# Editing a nanobody against Gp50

Our target is Gp50: MNYQGNEKMRKDAADISNELYELWQKVKRFEREYSFNSKNLTDRLAGRLIGTMEPKLAELNKFMADVDYQFED

Our starting nanobody, numbered sequentially along the chain, is: QVQLVESGGGLVQAEGSLRLSCLVSGDTIEGKRIGWYRQAPGKQREFVARIKRDGGTNYADSVRGRFTISKDNSKKTLYLQMGSLQPEDTAVYYCRLVSEYVYWGQGTQVTVSS

Predicted complex (target, then binder):
Amino acid sequence: MNYQGNEKMRKDAADISNELYELWQKVKRFEREYSFNSKNLTDRLAGRLIGTMEPKLAELNKFMADVDYQFED
Amino acid sequence: QVQLVESGGGLVQAEGSLRLSCLVSGDTIEGKRIGWYRQAPGKQREFVARIKRDGGTNYADSVRGRFTISKDNSKKTLYLQMGSLQPEDTAVYYCRLVSEYVYWGQGTQVTVSS
């Protein structure tokens, strides 16, 4: 008997959420390390460019909360 | 800034007990979905237990009857009482809060030896 419906889907969604959250933190660390702590101009430019991902990842993490909110419980 | 910090993990013998805590700072937990997940080496993260927005609870079949989830809204702390522990419960345990964002803690290691 298969009772993995919502619980399996919720597990799979949580796995996506975790990976997205970890990437978001990784981008924050990259920006901090290279945009603000390096004397190298190339490093600072790379930090700034990768750092533009931070607000996009924040939006995606907010979207994951909105998706989770749709569950009835 | 919201942070989730797990504690209470450690090494325990089979059939033993542990109590995990997750302290939430920077937000409230009342009326929000909050719960525990775990990840064993080489496996995907899996659901363990949650407190629903209405205060009810859900448990994974593998832990039902052995684990008890609870919280203290005023202390902003989520708990997991783990009893009758088995080697298969060995994992990093993560706290998860659904608020404006989905927040995860850093995890706490639980190791159950035979």

Every structure and outcome we discuss is a computed prediction about the interface, and none is measured.

## V to R at position 98

We begin in CDR3 with V to R at position 98, where valine rests against the target's A65 and D68. Predicted affinity falls, and the variant has no reliable placement on Gp50. Arginine might seem a natural partner for aspartate, but it probably needs more room than this spot offers.

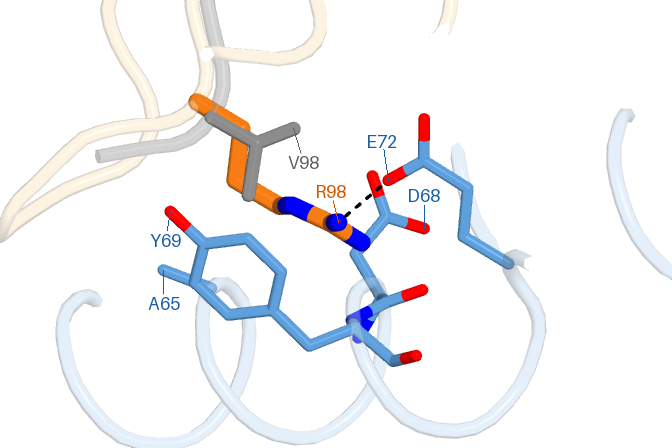
V to R at position 98, with the old side chain gray, the new one orange, and target residues A65, D68, Y69 and E72 blue. Dashes in these pictures mark polar contacts in a single prediction; a bond that most other predictions lack is treated as absent in the text.

## R to K at 53, T to L at 57, V to L at 98

Next come R to K at position 53, T to L at 57 and V to L at 98. R53 touches target Y69, T57 has no steady partner, and V98 meets target A65 and D68. This variant ranks lower, with an uncertain binding geometry. Leucine may crowd position 98, but we cannot separate the edits.

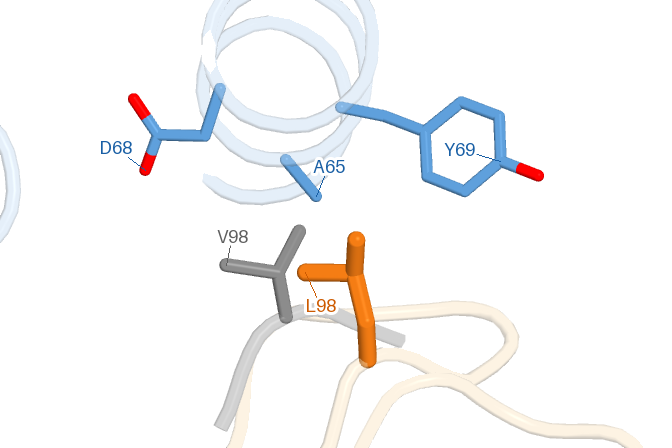
V to L at position 98, with target A65, D68 and Y69.

## R to L at 33, N to K at 58

Now take R to L at position 33 in CDR1 and N to K at 58 in CDR2. R33 forms salt bridges with target D68 and D73 and hydrogen bonds to the target backbone, but sits near the target's positive R10. N58 only grazes target D73.

The result is a large predicted gain, and this variant becomes the parent sequence, the one we build on. L33 nestles against target D68, Y69 and E72, while K58 hydrogen bonds to the backbone of target D73. Framework Q44 also gains hydrogen bonds to target D12 and D15. Relieving repulsion near R10 may outweigh the lost salt bridges, though either edit could be responsible.

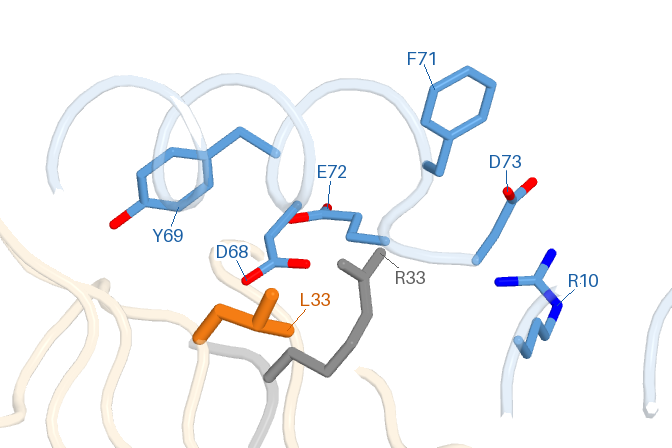
R to L at position 33, with target R10, D68, Y69, F71, E72 and D73.

## R to L at position 96

R to L at position 96 replaces a CDR3 arginine that hydrogen bonds to target S17 and pairs with target D68. We get a poorer predicted binder. Leucine makes no lasting contact, and although the binder's R53 gains contact with target E72, its L33, R50 and K58 all lose interactions. The site appears to need arginine's reach and charge.

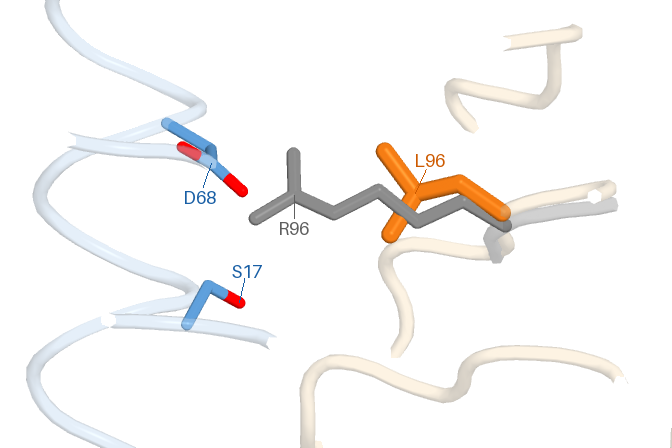
R to L at position 96, with target S17 and D68.

## K to R at 52, R to F at 53

In CDR2, we pair K to R at position 52 with R to F at 53. K52 lies against target E72 and D73, while R53 touches target Y69 and forms a salt bridge with E72. Predicted affinity falls sharply, and no dependable complex emerges. Phenylalanine cannot keep that salt bridge, which may be part of the cost.

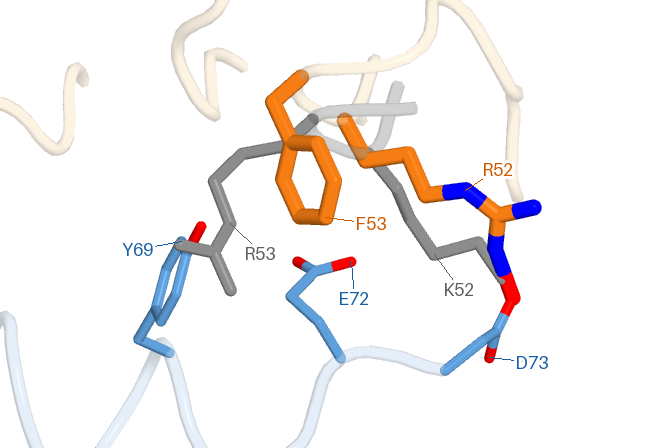
K to R at position 52 and R to F at 53, with target Y69, E72 and D73.

## L to H at 33, V to W at 98

Consider L to H at position 33 with V to W at 98. Both old residues touch target D68 and Y69; L33 also reaches target E72, and V98 target A65. This variant ranks far lower, and its contacts are uncertain. Tryptophan could be too bulky against the helix, and histidine may not reproduce leucine's packing.

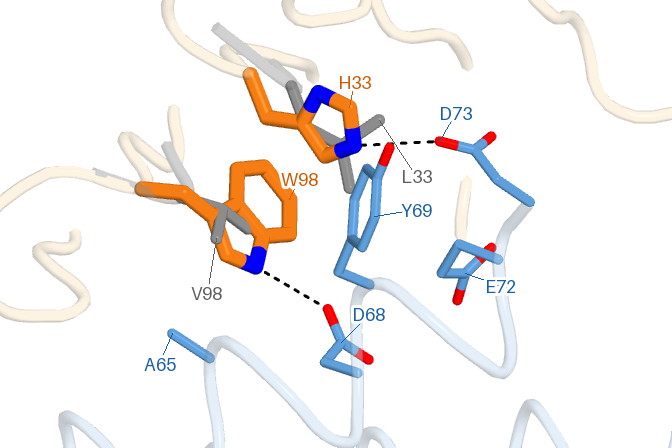
V to W at position 98 and L to H at 33, with target A65, D68, Y69, E72 and D73.

## K to P at 58, V to Y at 98

Here we have K to P at position 58 and V to Y at 98. K58 bonds to the backbone of target D73, and V98 sits against target A65, D68 and Y69. The predicted loss is large, with no trustworthy bound arrangement. Another enlargement at 98 suggests crowding, although proline could also distort the binder's backbone.

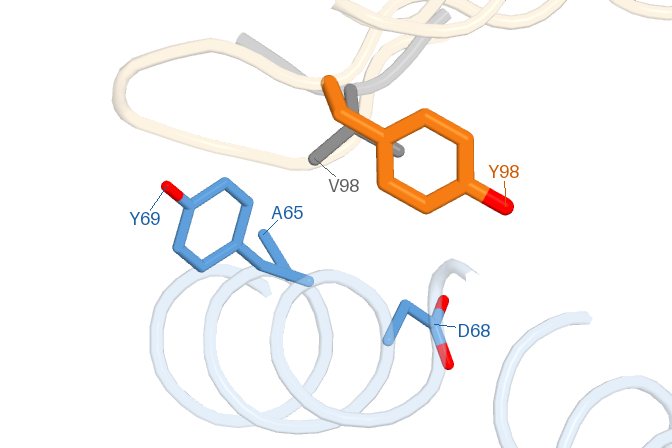
V to Y at position 98, with target A65, D68 and Y69.

## R to G at 53, Y to R at 101, V to Y at 102

This variant combines R to G at position 53, Y to R at 101 and V to Y at 102. R53 pairs with target E72, Y101 lies across target W24, A58, N61 and K62, and V102 meets target M64 and A65. It is a much poorer predicted binder, with no clear placement. Losing a salt bridge, losing aromatic packing and adding bulk could each contribute.

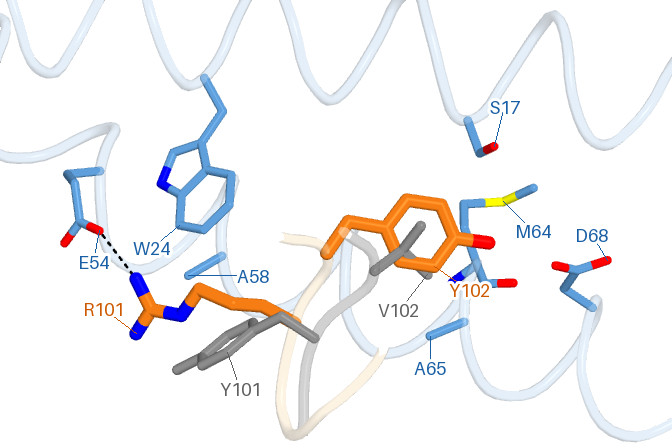
V to Y at position 102 and Y to R at 101, with target S17, W24, E54, A58, M64, A65 and D68.

## R to L at position 53

R to L at position 53 changes only the arginine that touches target Y69 and pairs with E72. Predicted affinity falls. Leucine still touches both, and its backbone hydrogen bonds to E72, but the salt bridge is gone and binder K58 lets go of target D73. Packing apparently cannot replace charge beside this acidic tail.

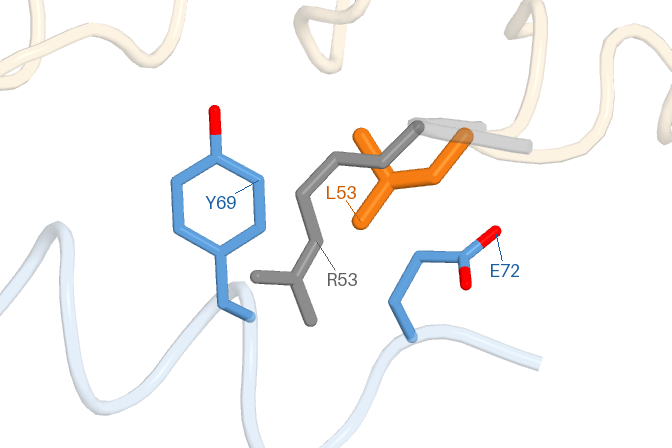
R to L at position 53, with target Y69 and E72.

## K to R at 52, Y to L at 101, V to Y at 102

Next are K to R at position 52, Y to L at 101 and V to Y at 102. K52 contacts the target's tail, Y101 the patch around target W24, and V102 target M64 and A65. We see a large predicted loss and no settled geometry. Leucine may cover the patch less well, or tyrosine may overfill position 102, and the edit at 52 could matter too.

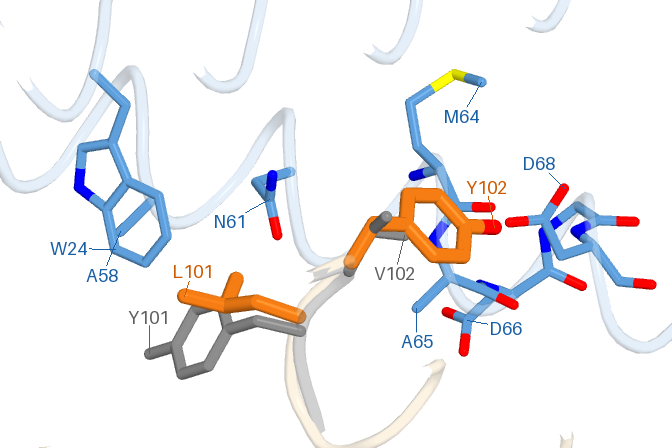
V to Y at position 102 and Y to L at 101, laid onto the parent sequence's pose, with target W24, A58, N61 and M64 through D68.

## R to K at 53, V to L at 98

R to K at position 53 and V to L at 98 now appear on the current parent sequence. R53 pairs with target E72, and V98 rests on target A65, D68 and Y69. The variant ranks far lower and cannot be placed reliably. Charge and hydrophobic character are preserved, so side-chain shape probably matters at one or both sites.

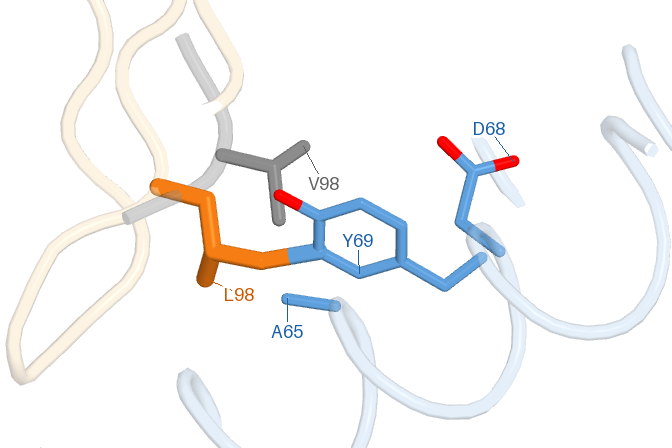
V to L at position 98, with target A65, D68 and Y69.

## R to Y at position 53

What about R to Y at position 53, where arginine meets target Y69 and E72? Predicted affinity falls steeply, leaving the new contacts unresolved. Tyrosine gives up the charge, as leucine does, and its rigid ring may be harder to accommodate.

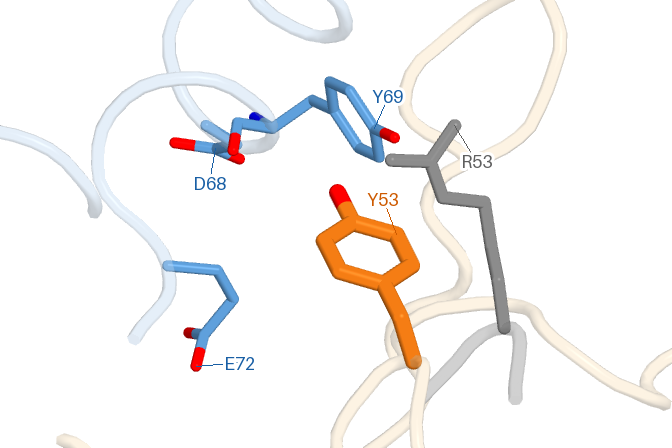
R to Y at position 53, with target D68, Y69 and E72.

## R to S at 53, Y to D at 103

Now R to S at position 53 accompanies Y to D at 103. R53 has its salt bridge to target E72, while Y103 just brushes target Y21. This is a far poorer predicted binder, without a convincing complex. Serine cannot supply the salt bridge, but the new charge at 103 might also be costly.

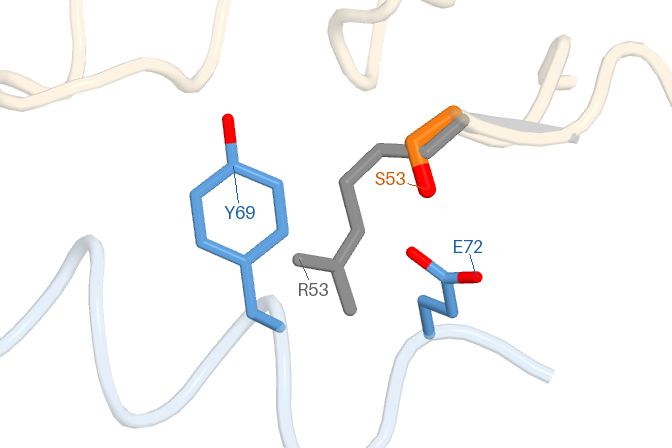
R to S at position 53, laid onto the parent sequence's pose, with target Y69 and E72.

## K to R at 32, K to L at 52

We turn to K to R at position 32 and K to L at 52. K32 has no regular target partner, while K52 lies against target E72 and D73. A large predicted loss follows, and the binder's placement is unclear. Removing a positive charge beside the acidic tail is a plausible cause, though it is not isolated here.

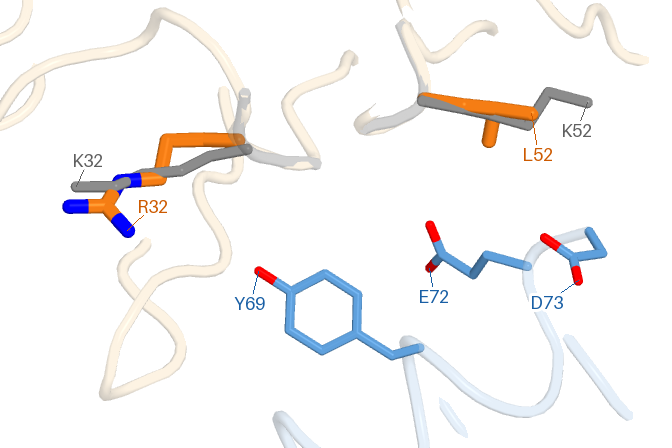
K to L at position 52 and K to R at 32, with target Y69, E72 and D73.

## V to G at position 102

V to G at position 102 removes a side chain that touches target M64 and A65, from a residue whose backbone bonds to target N61. Predicted affinity rises, and we carry the edit into the parent sequence.

Glycine only skims target Y21, W24, N61 and A65. Elsewhere, new backbone hydrogen bonds join binder R53 to target E72 and binder S99 to target Y69. Glycine's own contacts do not explain the gain; perhaps its small size or flexibility lets CDR3 settle more comfortably.

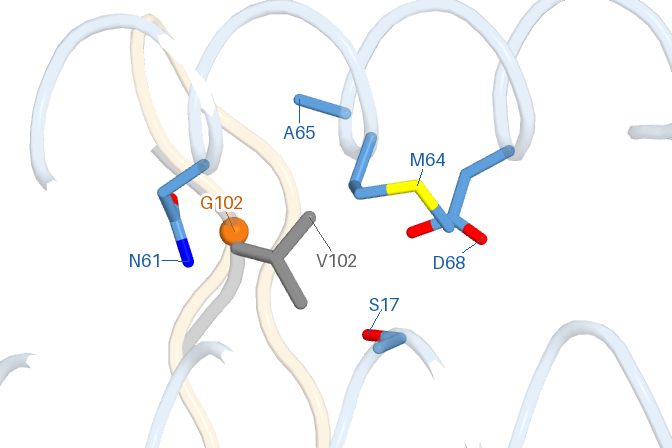
V to G at position 102, with target S17, N61, M64, A65 and D68.

## E to D at 30, G to N at 31, K to E at 58

Take E to D at position 30, G to N at 31 and K to E at 58. The first two have no steady target contact, while K58 bonds to the backbone of target D73. The variant ranks higher and becomes the parent sequence.

D30 and N31 still lack steady partners. E58 forms a salt bridge with target R10, despite lying near target E7. Binder F47 now also touches R10, and binder R50 bonds to the backbone of target F71. Binder E46 no longer sits close to E7's like charge, while binder R45 and W104 lose backbone hydrogen bonds. Pairing with R10 is an appealing explanation, but the edits arrive together.

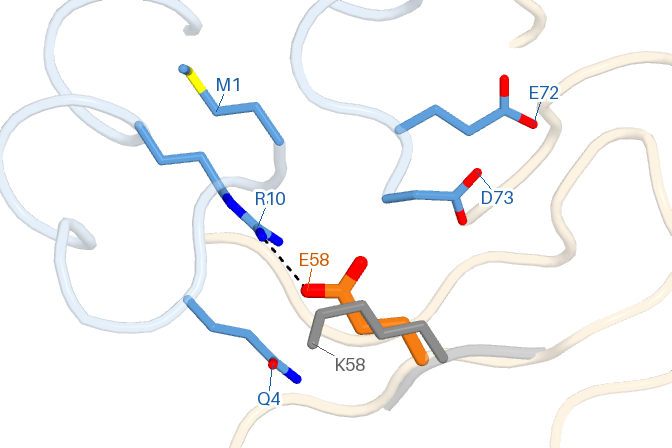
K to E at position 58, with target M1, Q4, R10, E72 and D73.

## R to H at 50, K to S at 52, R to G at 53

Within CDR2 come R to H at position 50, K to S at 52 and R to G at 53. R50 bonds to the backbone of target F71 and E72, K52 now pairs with target D73, and R53 with target E72. Predicted affinity falls a long way, with no well-defined complex. Together these edits probably strip away the positive surface that holds the tail.

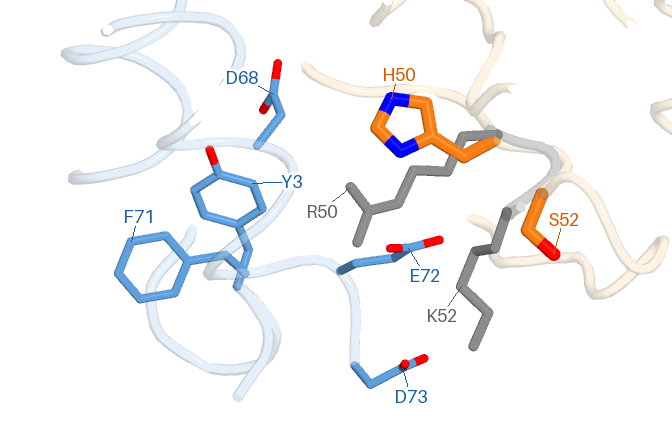
R to H at position 50 and K to S at 52, laid onto the parent sequence's pose, with target Y3, D68, F71, E72 and D73.

## Y to D at position 103

Y to D at position 103 now comes alone, with the tyrosine resting against target Y21. The variant ranks far lower, and its contacts cannot be assigned reliably. A short, charged aspartate is likely a poor substitute for aromatic packing, and it may also unsettle CDR3.

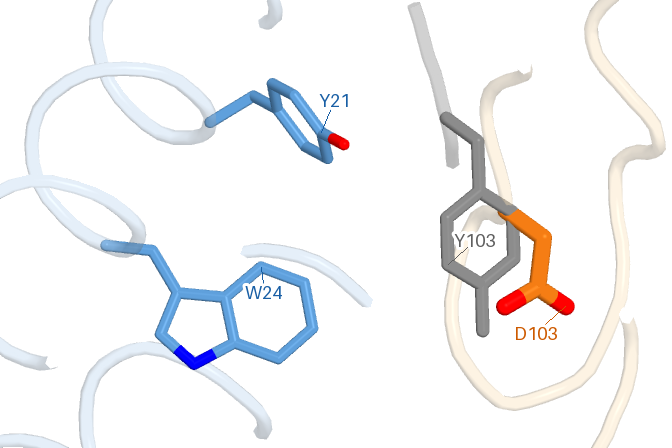
Y to D at position 103, with target Y21 and W24.

## K to N at 52, E to P at 58, E to Q at 100

Here the edits are K to N at position 52, E to P at 58 and E to Q at 100. The old residues form salt bridges with target D73, R10 and K62, respectively. The outcome is a large predicted loss.

N52 still touches target E72 and bonds to the backbone of D73, P58 has no steady partner, and Q100 only brushes target K62 and A65. Binder F47 leaves target R10, and binder R50 trades its bond to the backbone of target E72 for a salt bridge with D73. The lost charge pairs probably matter, though we cannot say which matters most.

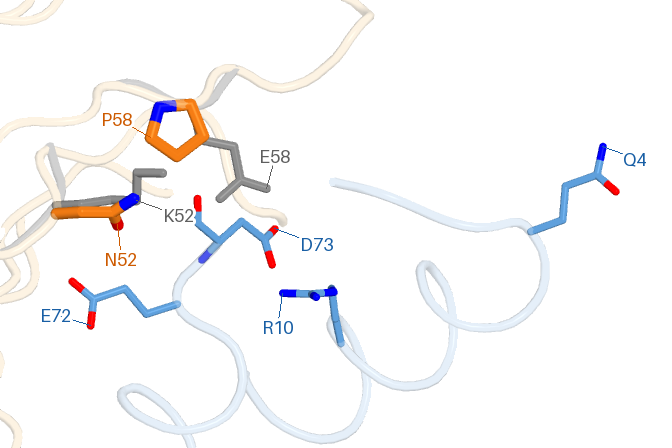
K to N at position 52 and E to P at 58, with target Q4, R10, E72 and D73.

## The resulting design and what Gp50 wants

Our best predicted binder overall is: QVQLVESGGGLVQAEGSLRLSCLVSGDTIDNKLIGWYRQAPGKQREFVARIKRDGGTEYADSVRGRFTISKDNSKKTLYLQMGSLQPEDTAVYYCRLVSEYGYWGQGTQVTVSS

It ranks far higher than the start, has a confidently modelled interface, and carries E to D at position 30, G to N at 31, R to L at 33, N to E at 58 and V to G at 102.

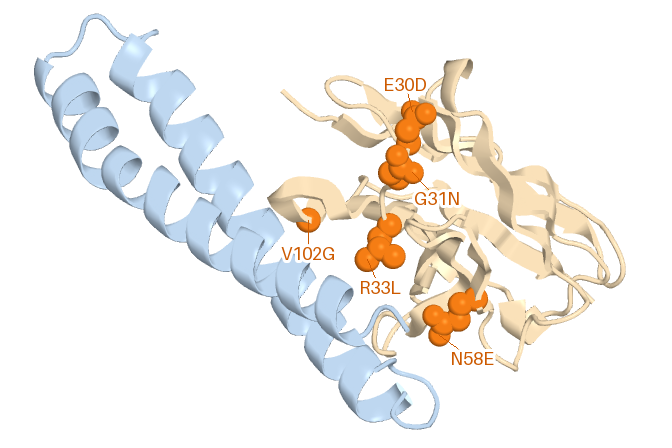
The whole final complex, with the target pale blue, the binder pale orange, and side chains that differ from the start as orange spheres.

The predictions favor charges matched to their local partners. Binder R50, K52 and R53 hold the target's acidic tail, R96 reaches target S17 and D68, and E58 and E100 pair with target R10 and K62. The support is most direct for the arginines at 53 and 96, where single edits bring predicted losses. Leucine at 33 and glutamate at 58 belong to favored combinations, but neither is tested alone.

Along the target's helices, the predictions favor compact valine at binder position 98, glycine at 102 and tyrosine at 103. Binder Y101 against target W24, and W104 against target Y21, add aromatic packing, while framework Q44, R45 and E46 supply polar contacts. The changes to avoid, by these predictions, are those that remove positive charge facing the tail or put aspartate at 103. Added bulk at 98 is consistently disfavored, and so, on the less direct evidence of combined edits, are tyrosine at 102, proline at 58 and loss of the ring at 101.